User: The target is the STAS-like domain-containing protein from Anaerobutyricum hallii.

Target sequence: MTTIKVNEFLETAFDMEYAEILKEKIMPYIESDKHVLLDFKGVEHFTPLFFNTSLCSILFDIGKEKYDNLITVFNLPDYAKDSYNECYEDTIDNHFEGLNKYELRELGYKLLNIDEEDN

Starting minibinder: SNPLDELLRVVRTPSDLIEFVLSKAKKQGISLAEFLEQLIAATRAEIAAETDPDRIEGYELILARLRQLLPDAEREARTGGGGPFSRYAARIR

The predicted pose of the binder on its target:
């Protein structure tokens, strides 16, 4: 069982570029069916986008059973644990069906930035 | 392979969309406008294939935003700044 110390190549978990770097480090273990432990000690500024692009992208691609067997996450700061769990659960819920019509509409309205009516 | 499917999975906020376009265009080695046109084309294909009018409405809202961003991406390529993509890039540096 191998441990990846994420802080050796990432200081922050903010953007998609860093998320894809992490994904590239993990994929060889997934491809060879080897369990990997991800140590996030010292990594900061986690966002849902980071989780959705890295870990939850893998979860989506390989499914819950294989993901839980191959990936262990630890040393997330407390504020990031809830965010990771939410992204994890959302990914599982969307794995088979995708966004329902209400979720799709809600996303569309959020992206249109109707805040332009605010002063 | 379908960039809209990935967008729907990972993007939650307006800032997420800006980062998504920046990151994907960079990774593919294409312009922001070229990637936005890929997203627009994928979204139109989903609308054409979809039969549920409520889901079509959701895709149309996403399409409307992508179309709003396209002139910004084209202008920022000419001027080097002054829009949502440049502001986001400056914020994360």
């Amino acid at each position: 069982m191998t441990t990846i110390k994420v802080n050796e190549f990432l200081e922050t978990a903010f953007d998609m570029e860093y998320a894809e770097i992490l994904k590239e480090k993990i994929m060889p273990y997934i491809e060879s069916d080897k369990h990997v432990l991800l140590d996030f000690k010292g990594v900061e500024h986690f966002t849902p986008l980071f989780f959705n692009t890295s870990l939850c992208s893998i979860l989506f691609d390989i499914g819950k059973e294989k993901y839980d067997n191959l990936i262990t996450v630890f040393n997330l700061p407390d504020y990031a644990k809830d965010s990771y769990n939410e992204c994890y659960e959302d990914t599982i819920d969307n794995h088979f069906e995708g966004l329902n019509k209400y979720e799709l509409r809600e996303l569309g309205y959020k992206l249109l930035n109707i805040d332009e009516e605010d002063n | 392979s379908n960039p809209l499917d990935e967008l729907l999975r990972v993007v939650r906020t307006p800032s997420d969309l800006i980062e998504f376009v920046l990151s994907k265009a960079k990774k593919q080695g294409i312009s922001l406008a070229e990637f936005l046109e890929q997203l627009i084309a994928a979204t139109r294909a989903e609308i054409a294939a979809e039969t549920d009018p409520d889901r079509i409405e959701g895709y149309e809202l996403i399409l409307a935003r992508l179309r709003q961003l396209l002139p910004d991406a084209e202008r920022e390529a000419r001027t080097g700044g002054g829009g949502p993509f440049s502001r986001y890039a400056a914020r994360i540096r």

Expert: Every structure and binding outcome here is a computed prediction, not a measurement.

User: The binder's Arg9, in helix 1, hydrogen-bonds to target Ser57 and rests against Phe60. Does glycine in its place leave binding intact?

Expert: No, it impairs predicted binding. The variant has no reliable placement on the target, so its contacts are unknown. Glycine removes the side chain and may also loosen the helix.

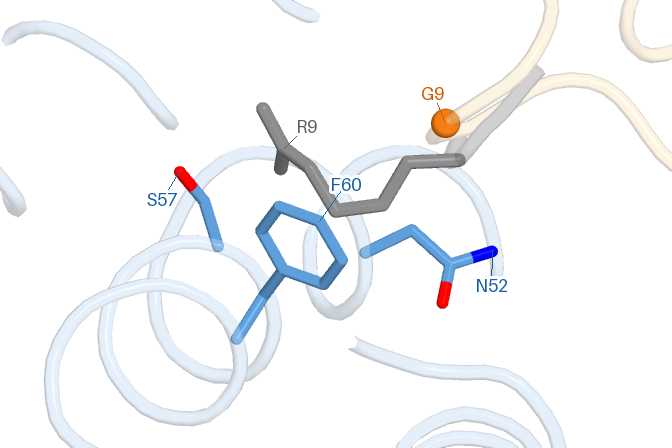
Glycine in place of binder Arg9 near target Asn52, Ser57 and Phe60, with the old residue gray, the new one orange and the target's blue. Only one of the repeated predictions is pictured each time, with dashes for its possible hydrogen bonds; a bond that most other predictions lack is treated as absent in the text.

User: Binder Tyr88, in helix 5, only grazes target Phe14. Glutamine in its place would impair recognition. True?

Expert: Not true; predicted recognition stays steady, and the starting design remains the incumbent. Gln88 makes no lasting contact, and binder Glu19 loses its hydrogen bond to the backbone of target Met16. The ring apparently contributes little here.

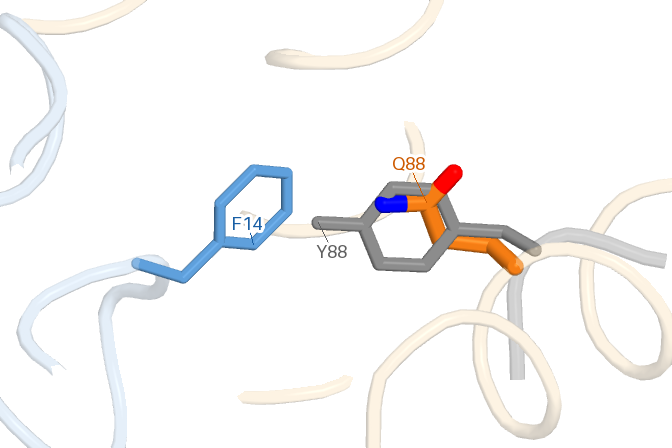
Glutamine in place of binder Tyr88, with target Phe14.

User: With tyrosine in place of Arg9, the partner of target Ser57 and Phe60, how does the binder compare with the incumbent?

Expert: It is predicted to bind worse, with no dependable bound structure. A large ring seems no substitute for arginine's flexible reach and charged, hydrogen-bonding tip.

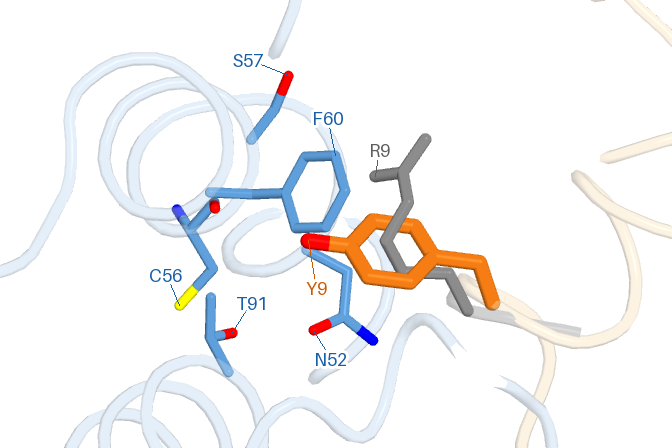
Tyrosine in place of binder Arg9, with target Asn52, Ser57 and Phe60.

User: Binder Asp16, in helix 2, lies against target Leu49. Does phenylalanine in its place leave binding intact?

Expert: No, predicted binding is severely impaired, and the binder's position becomes uncertain. Although leucine might seem a good neighbor for phenylalanine, the ring may be too bulky for this spot.

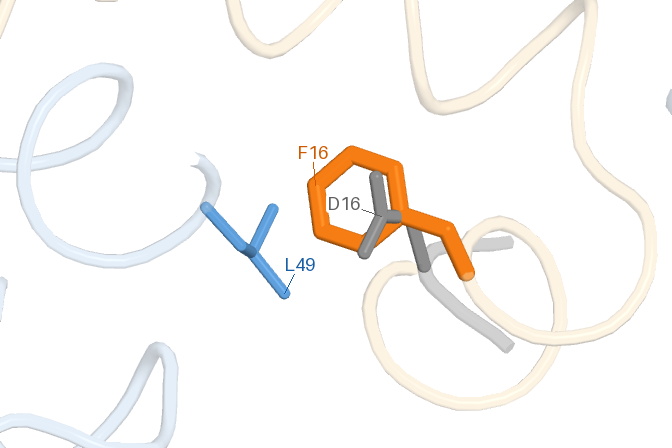
Phenylalanine in place of binder Asp16 near target Leu49, with the variant laid onto the earlier design's pose.

User: Binder Arg65, in helix 4, touches target Leu111 and Leu112 and hydrogen-bonds to the Leu111 backbone. Alanine in its place would impair recognition. True?

Expert: Not true; modelled recognition holds steady, and the incumbent stays. Ala65 loses the hydrogen bond but touches both leucines. Binder Pro14 and Leu69 now meet target Ile114, and binder Ile62 meets target Leu104, which may compensate.

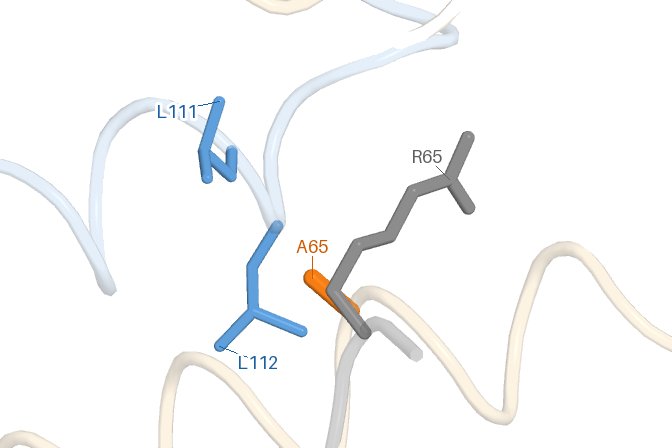
Alanine in place of binder Arg65, with target Leu111 and Leu112.

User: Binder Ala64, also in helix 4, touches target Leu112. How does a variant with tryptophan in its place compare?

Expert: It is expected to bind comparably and is not adopted. Trp64 touches the same leucine, and binder Asp54 gains a salt bridge to target Arg105. There seems to be room for bulk but little reward.

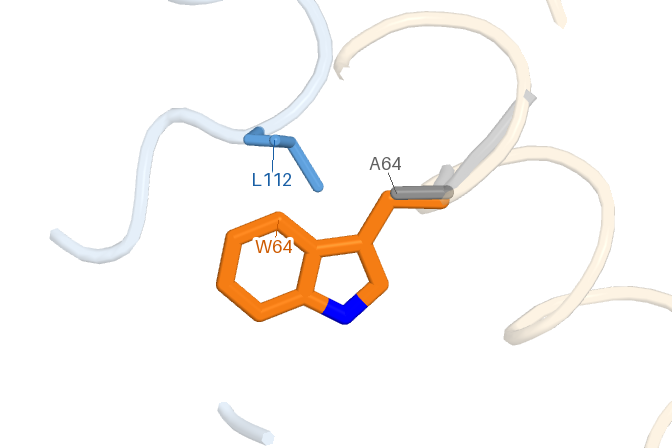
Tryptophan in place of binder Ala64, with target Leu112.

User: Binder Lys27, in helix 2, lies against target Glu20 and forms a salt bridge with it. Does asparagine in its place leave binding intact?

Expert: No, it impairs predicted binding. No trustworthy pose emerges, but a shorter, neutral side chain cannot supply that salt bridge, which plausibly explains the loss.

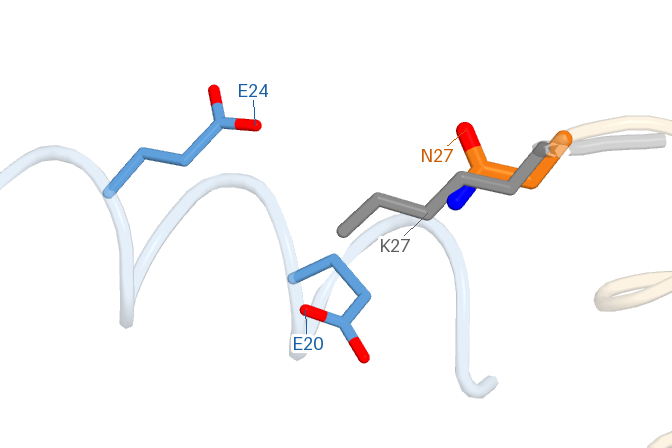
Asparagine in place of binder Lys27, with target Glu20 and Glu24.

User: Binder Leu61, in helix 4, sits against target Gly108, Tyr109 and Leu112. Valine in its place would impair recognition. True?

Expert: Not true; predicted recognition is about the same, so leucine stays. Valine reaches the same residues, while binder Pro14, Glu57 and Ile62 gain contacts with target Ile114, Tyr109 and Gly108, respectively. A smaller hydrophobic group apparently suffices.

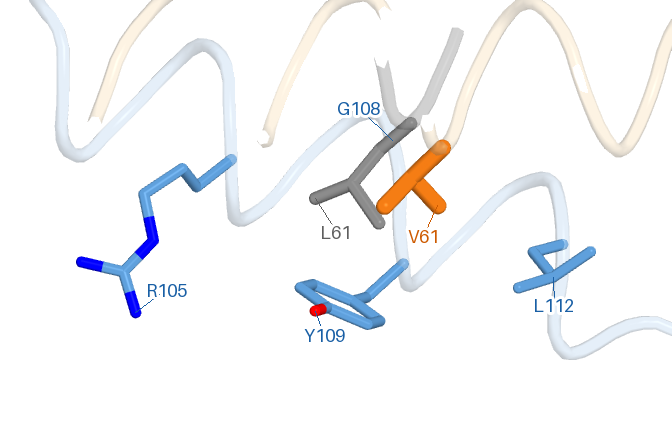
Valine in place of binder Leu61, with target Gly108, Tyr109 and Leu112.

User: Binder Ser23, in helix 2, touches target Met16. With tyrosine in its place, how does binding compare?

Expert: The variant is predicted to bind far better and becomes the incumbent. Tyr23 covers target Met16 and Glu17, probably filling space that serine cannot. Binder Val10 gains a backbone hydrogen bond to target Asn52, and binder Arg12 and Thr13 settle against target Pro48. Binder Glu6 no longer sits near the like charge of target Glu20. These shifts may help too, although binder Arg9 and Glu19 lose their packing against target Phe60 and Met16, respectively.

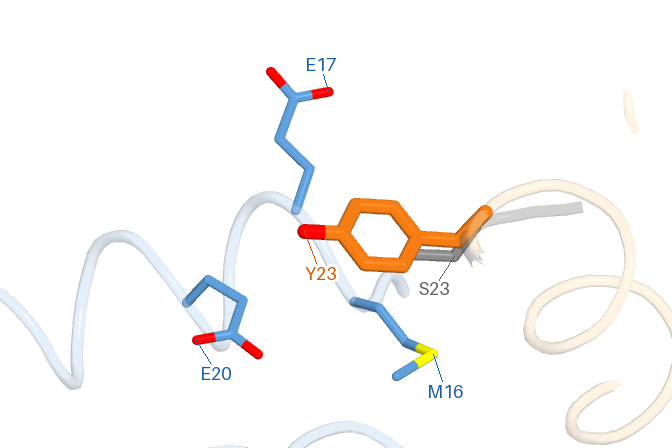
Tyrosine in place of binder Ser23, with target Met16, Glu17 and Glu20.

User: The binder's loop residue Arg12 now rests on target Pro48. Does tyrosine in its place leave binding intact?

Expert: No, computed binding falls sharply. Tyr12 makes a backbone hydrogen bond to target Lys110, but neither it nor binder Thr13 holds Pro48. The hydrogen bonds from binder Val10 to target Asn52 and binder Asp16 to target Leu49 also vanish, suggesting that the loop is dislodged.

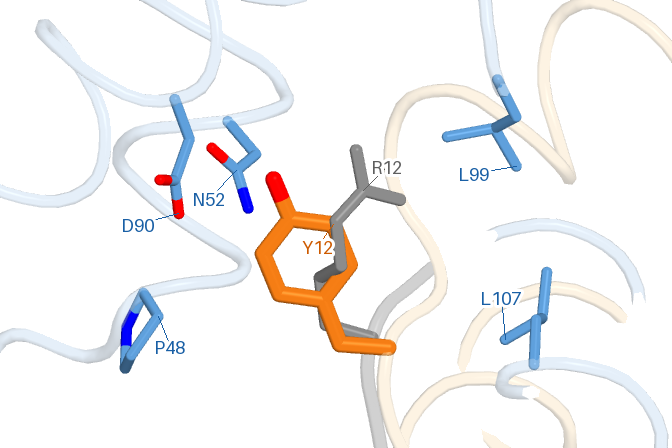
Tyrosine in place of binder Arg12, with target residues including Pro48 and Asn52.

User: In the incumbent, Asp16 touches target Leu49 and hydrogen-bonds to its backbone. Glutamate in its place would impair recognition. True?

Expert: True, predicted recognition is greatly impaired. Glu16 still touches Leu49 but loses the hydrogen bond. Binder Val10 loses its bond to target Asn52, and binder Arg12 and Thr13 leave target Pro48. With the charge unchanged, the extra length is the likely problem.

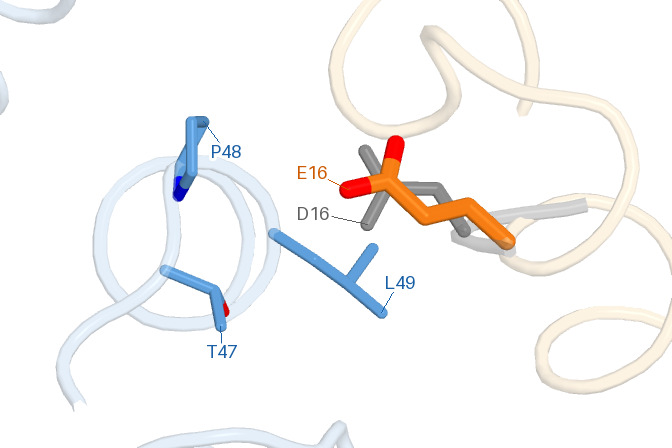
Glutamate in place of binder Asp16, with target Thr47, Pro48 and Leu49.

User: Binder Arg9 now hydrogen-bonds to the backbone of target Asn52. How does tyrosine in its place compare in this setting?

Expert: It is predicted to bind far worse than the incumbent. Tyr9 merely brushes Asn52. As with the earlier mutations here, losing arginine's long hydrogen-bond donor probably matters.

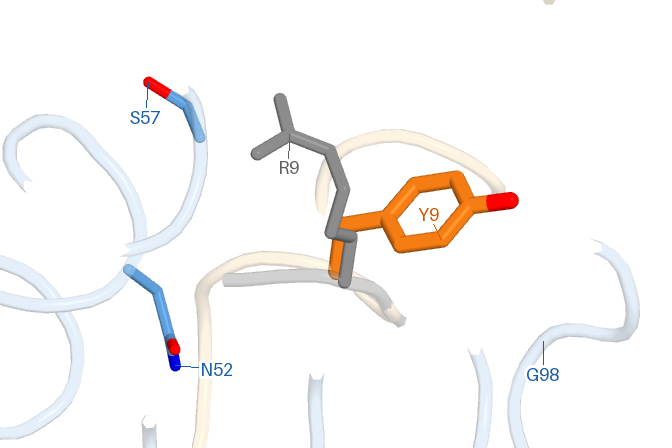
Tyrosine in place of binder Arg9, with target Asn52, Ser57 and Gly98.

User: Binder Lys26, in helix 2, forms a salt bridge with target Glu17. Does phenylalanine in its place leave binding intact?

Expert: No, modelled binding suffers badly. Phe26 finds no stable partner, binder Thr13 leaves target Pro48, and binder Asp16 loses its bond to target Leu49. New contacts from binder Arg9 to target Phe60 and binder Tyr23 to target Glu20 do not compensate. This acidic patch seems to need a positive partner.

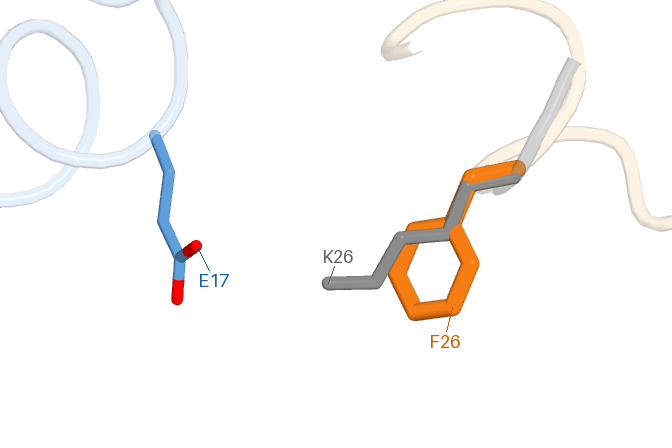
Phenylalanine in place of binder Lys26, with target Glu17.

User: Binder Asp54, in helix 4, forms salt bridges with target Lys101 and Arg105. Glutamine in its place would impair recognition. True?

Expert: Not true; predicted recognition stays steady, and aspartate is retained. Gln54 still lies against Lys101 and hydrogen-bonds to it, so a neutral polar contact appears sufficient.

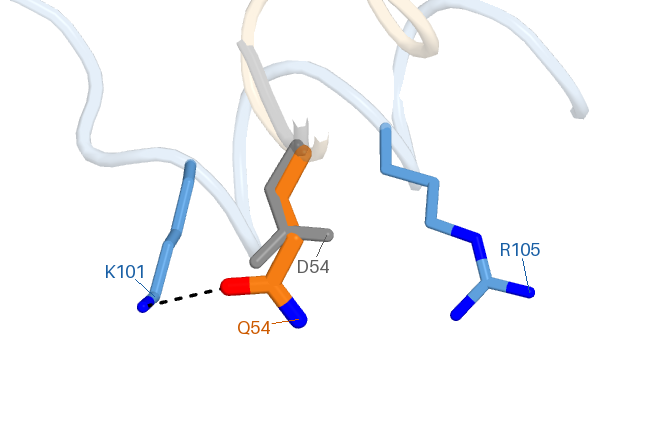
Glutamine in place of binder Asp54, with target Lys101 and Arg105.

User: Binder Tyr88 still only grazes target Phe14. With Tyr23 present, how does glutamine in place of Tyr88 compare?

Expert: This variant is predicted to bind better and becomes the incumbent. Gln88 itself hardly reaches Phe14, but binder Glu19 and Arg91 now meet that ring as binder Ile92 leaves it. Binder Arg93 gains a backbone hydrogen bond to target Thr12, while Glu19 loses its bond to target Met16. The benefit looks indirect and dependent on context, since the same mutation is neutral in the starting design.

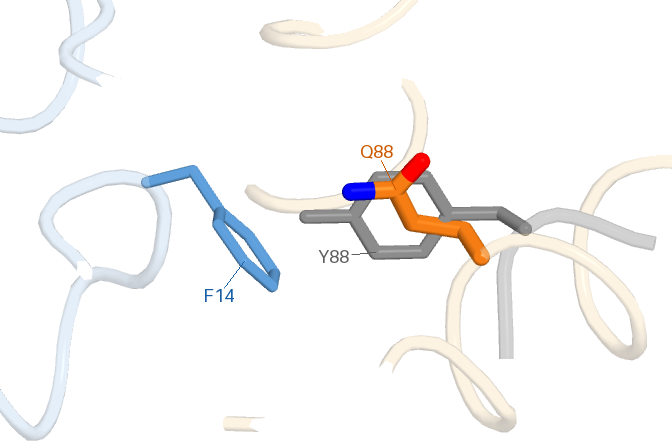
Glutamine in place of binder Tyr88, with target Phe14.

User: Binder Glu6, in helix 1, makes only glancing contact with target Met16. Does valine in its place leave binding intact?

Expert: No, predicted binding drops steeply. Val6 has no persistent contact, and binder Arg93 loses its packing and backbone hydrogen bond with target Tyr18. The contacts at position 6 do not explain so large an effect.

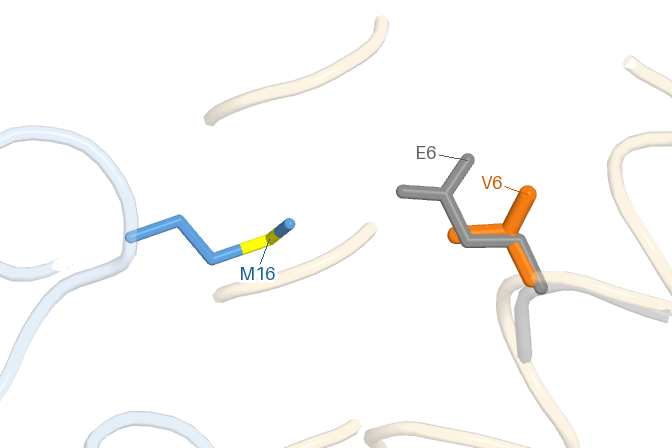
Valine in place of binder Glu6, with target Met16.

User: Arg91, in the binder's tail, leans on target Phe14. Methionine in its place would impair recognition. True?

Expert: Not true; computed recognition is essentially unchanged, and arginine stays. Met91 keeps the Phe14 contact, though binder Pro14 loses touch with target Glu116. Length seems to count more than charge here.

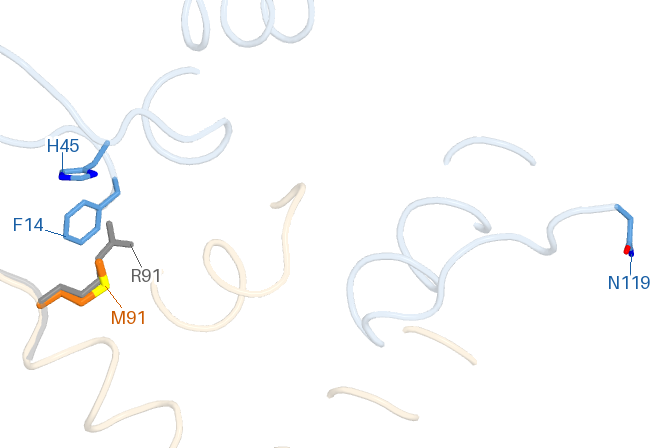
Methionine in place of binder Arg91, with target Phe14, His45 and Asn119.

User: The binder's terminal Arg93 touches target Phe14, Asp15 and Tyr18, forms a salt bridge with Asp15, and makes backbone hydrogen bonds to target Thr12 and Tyr18. How does leucine in its place compare?

Expert: It is expected to bind far worse. Leu93 holds none of those contacts, binder Glu19 and Arg91 leave Phe14, and binder Pro14 leaves target Glu116. Arginine probably anchors the tail through a charge pairing that leucine cannot offer.

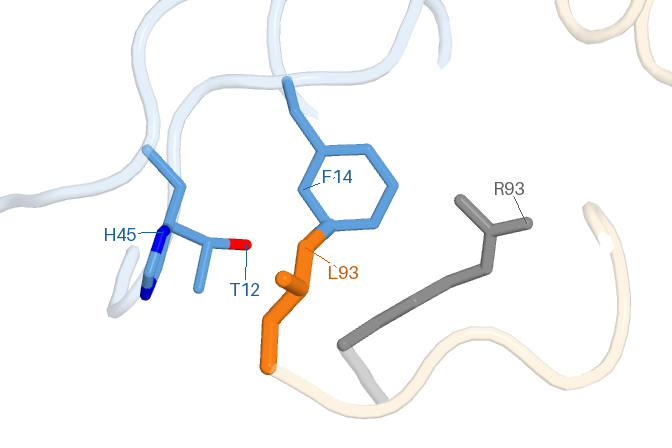
Leucine in place of binder Arg93 near target Thr12, Phe14 and His45, with the old binder laid onto the new pose.

User: Does alanine in place of binder Arg91, which rests on target Phe14, leave binding intact?

Expert: No, it greatly impairs predicted binding. Ala91 makes no steady contact, binder Arg93 loses target Thr12 and Phe14, and binder Pro14 loses target Glu116, although binder Ile92 returns to Phe14. Since methionine is tolerated, alanine is probably too short to support the tail.

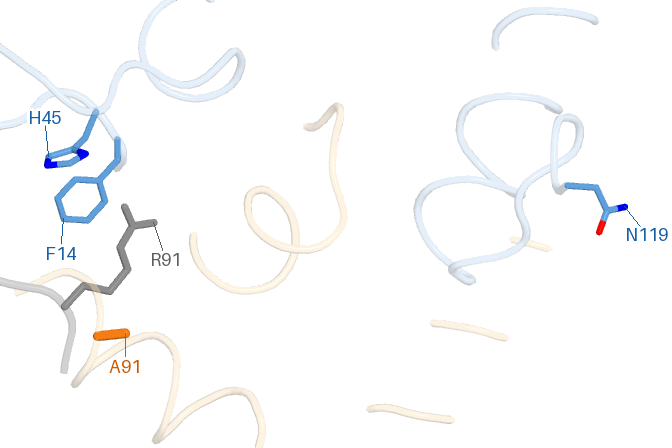
Alanine in place of binder Arg91, with target Phe14, His45 and Asn119.

User: Which design is best overall?

Expert: The one carrying tyrosine in place of Ser23 and glutamine in place of Tyr88. It is predicted to bind far better than the start, with a confidently modelled interface.

Its sequence: SNPLDELLRVVRTPSDLIEFVLYKAKKQGISLAEFLEQLIAATRAEIAAETDPDRIEGYELILARLRQLLPDAEREARTGGGGPFSRQAARIR

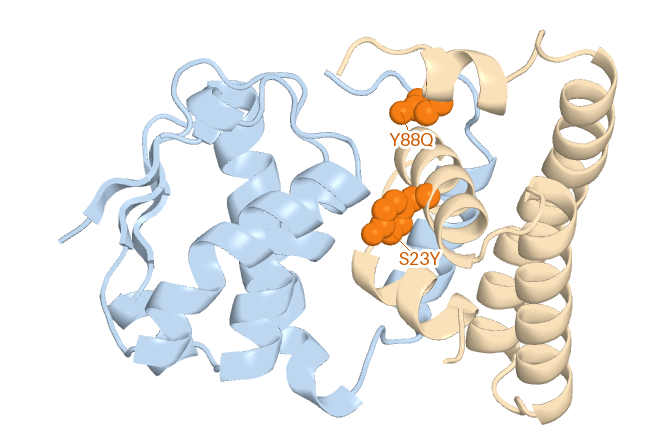
The whole final complex, with the target pale blue, the binder pale orange and the mutated Tyr23 and Gln88 side chains as orange spheres.

User: What does this target want from a binder?

Expert: The predictions favor tyrosine at binder position 23 over target Met16 and Glu17, with lysine at 26 pairing with Glu17. Binder Lys27 also matters, at least in the starting design. Around target Pro48, Leu49 and Asn52, they favor arginines at binder positions 9 and 12 and a short aspartate at 16. Near target Phe14 and Asp15, they favor a long side chain at binder position 91 and arginine at 93, helped by glutamine at 88 once Tyr23 is present.

The binder's helix 4, facing the target from Lys101 to Leu112, is more forgiving: the mutations at 54, 61, 64 and 65 leave predicted binding about the same. The predictions argue against removing the positive charges that face the target's acidic residues, enlarging binder Asp16, putting tyrosine at 9 or 12, or trimming 91 to alanine. They also disfavor valine in place of binder Glu6, so a residue with little target contact is not necessarily free to change.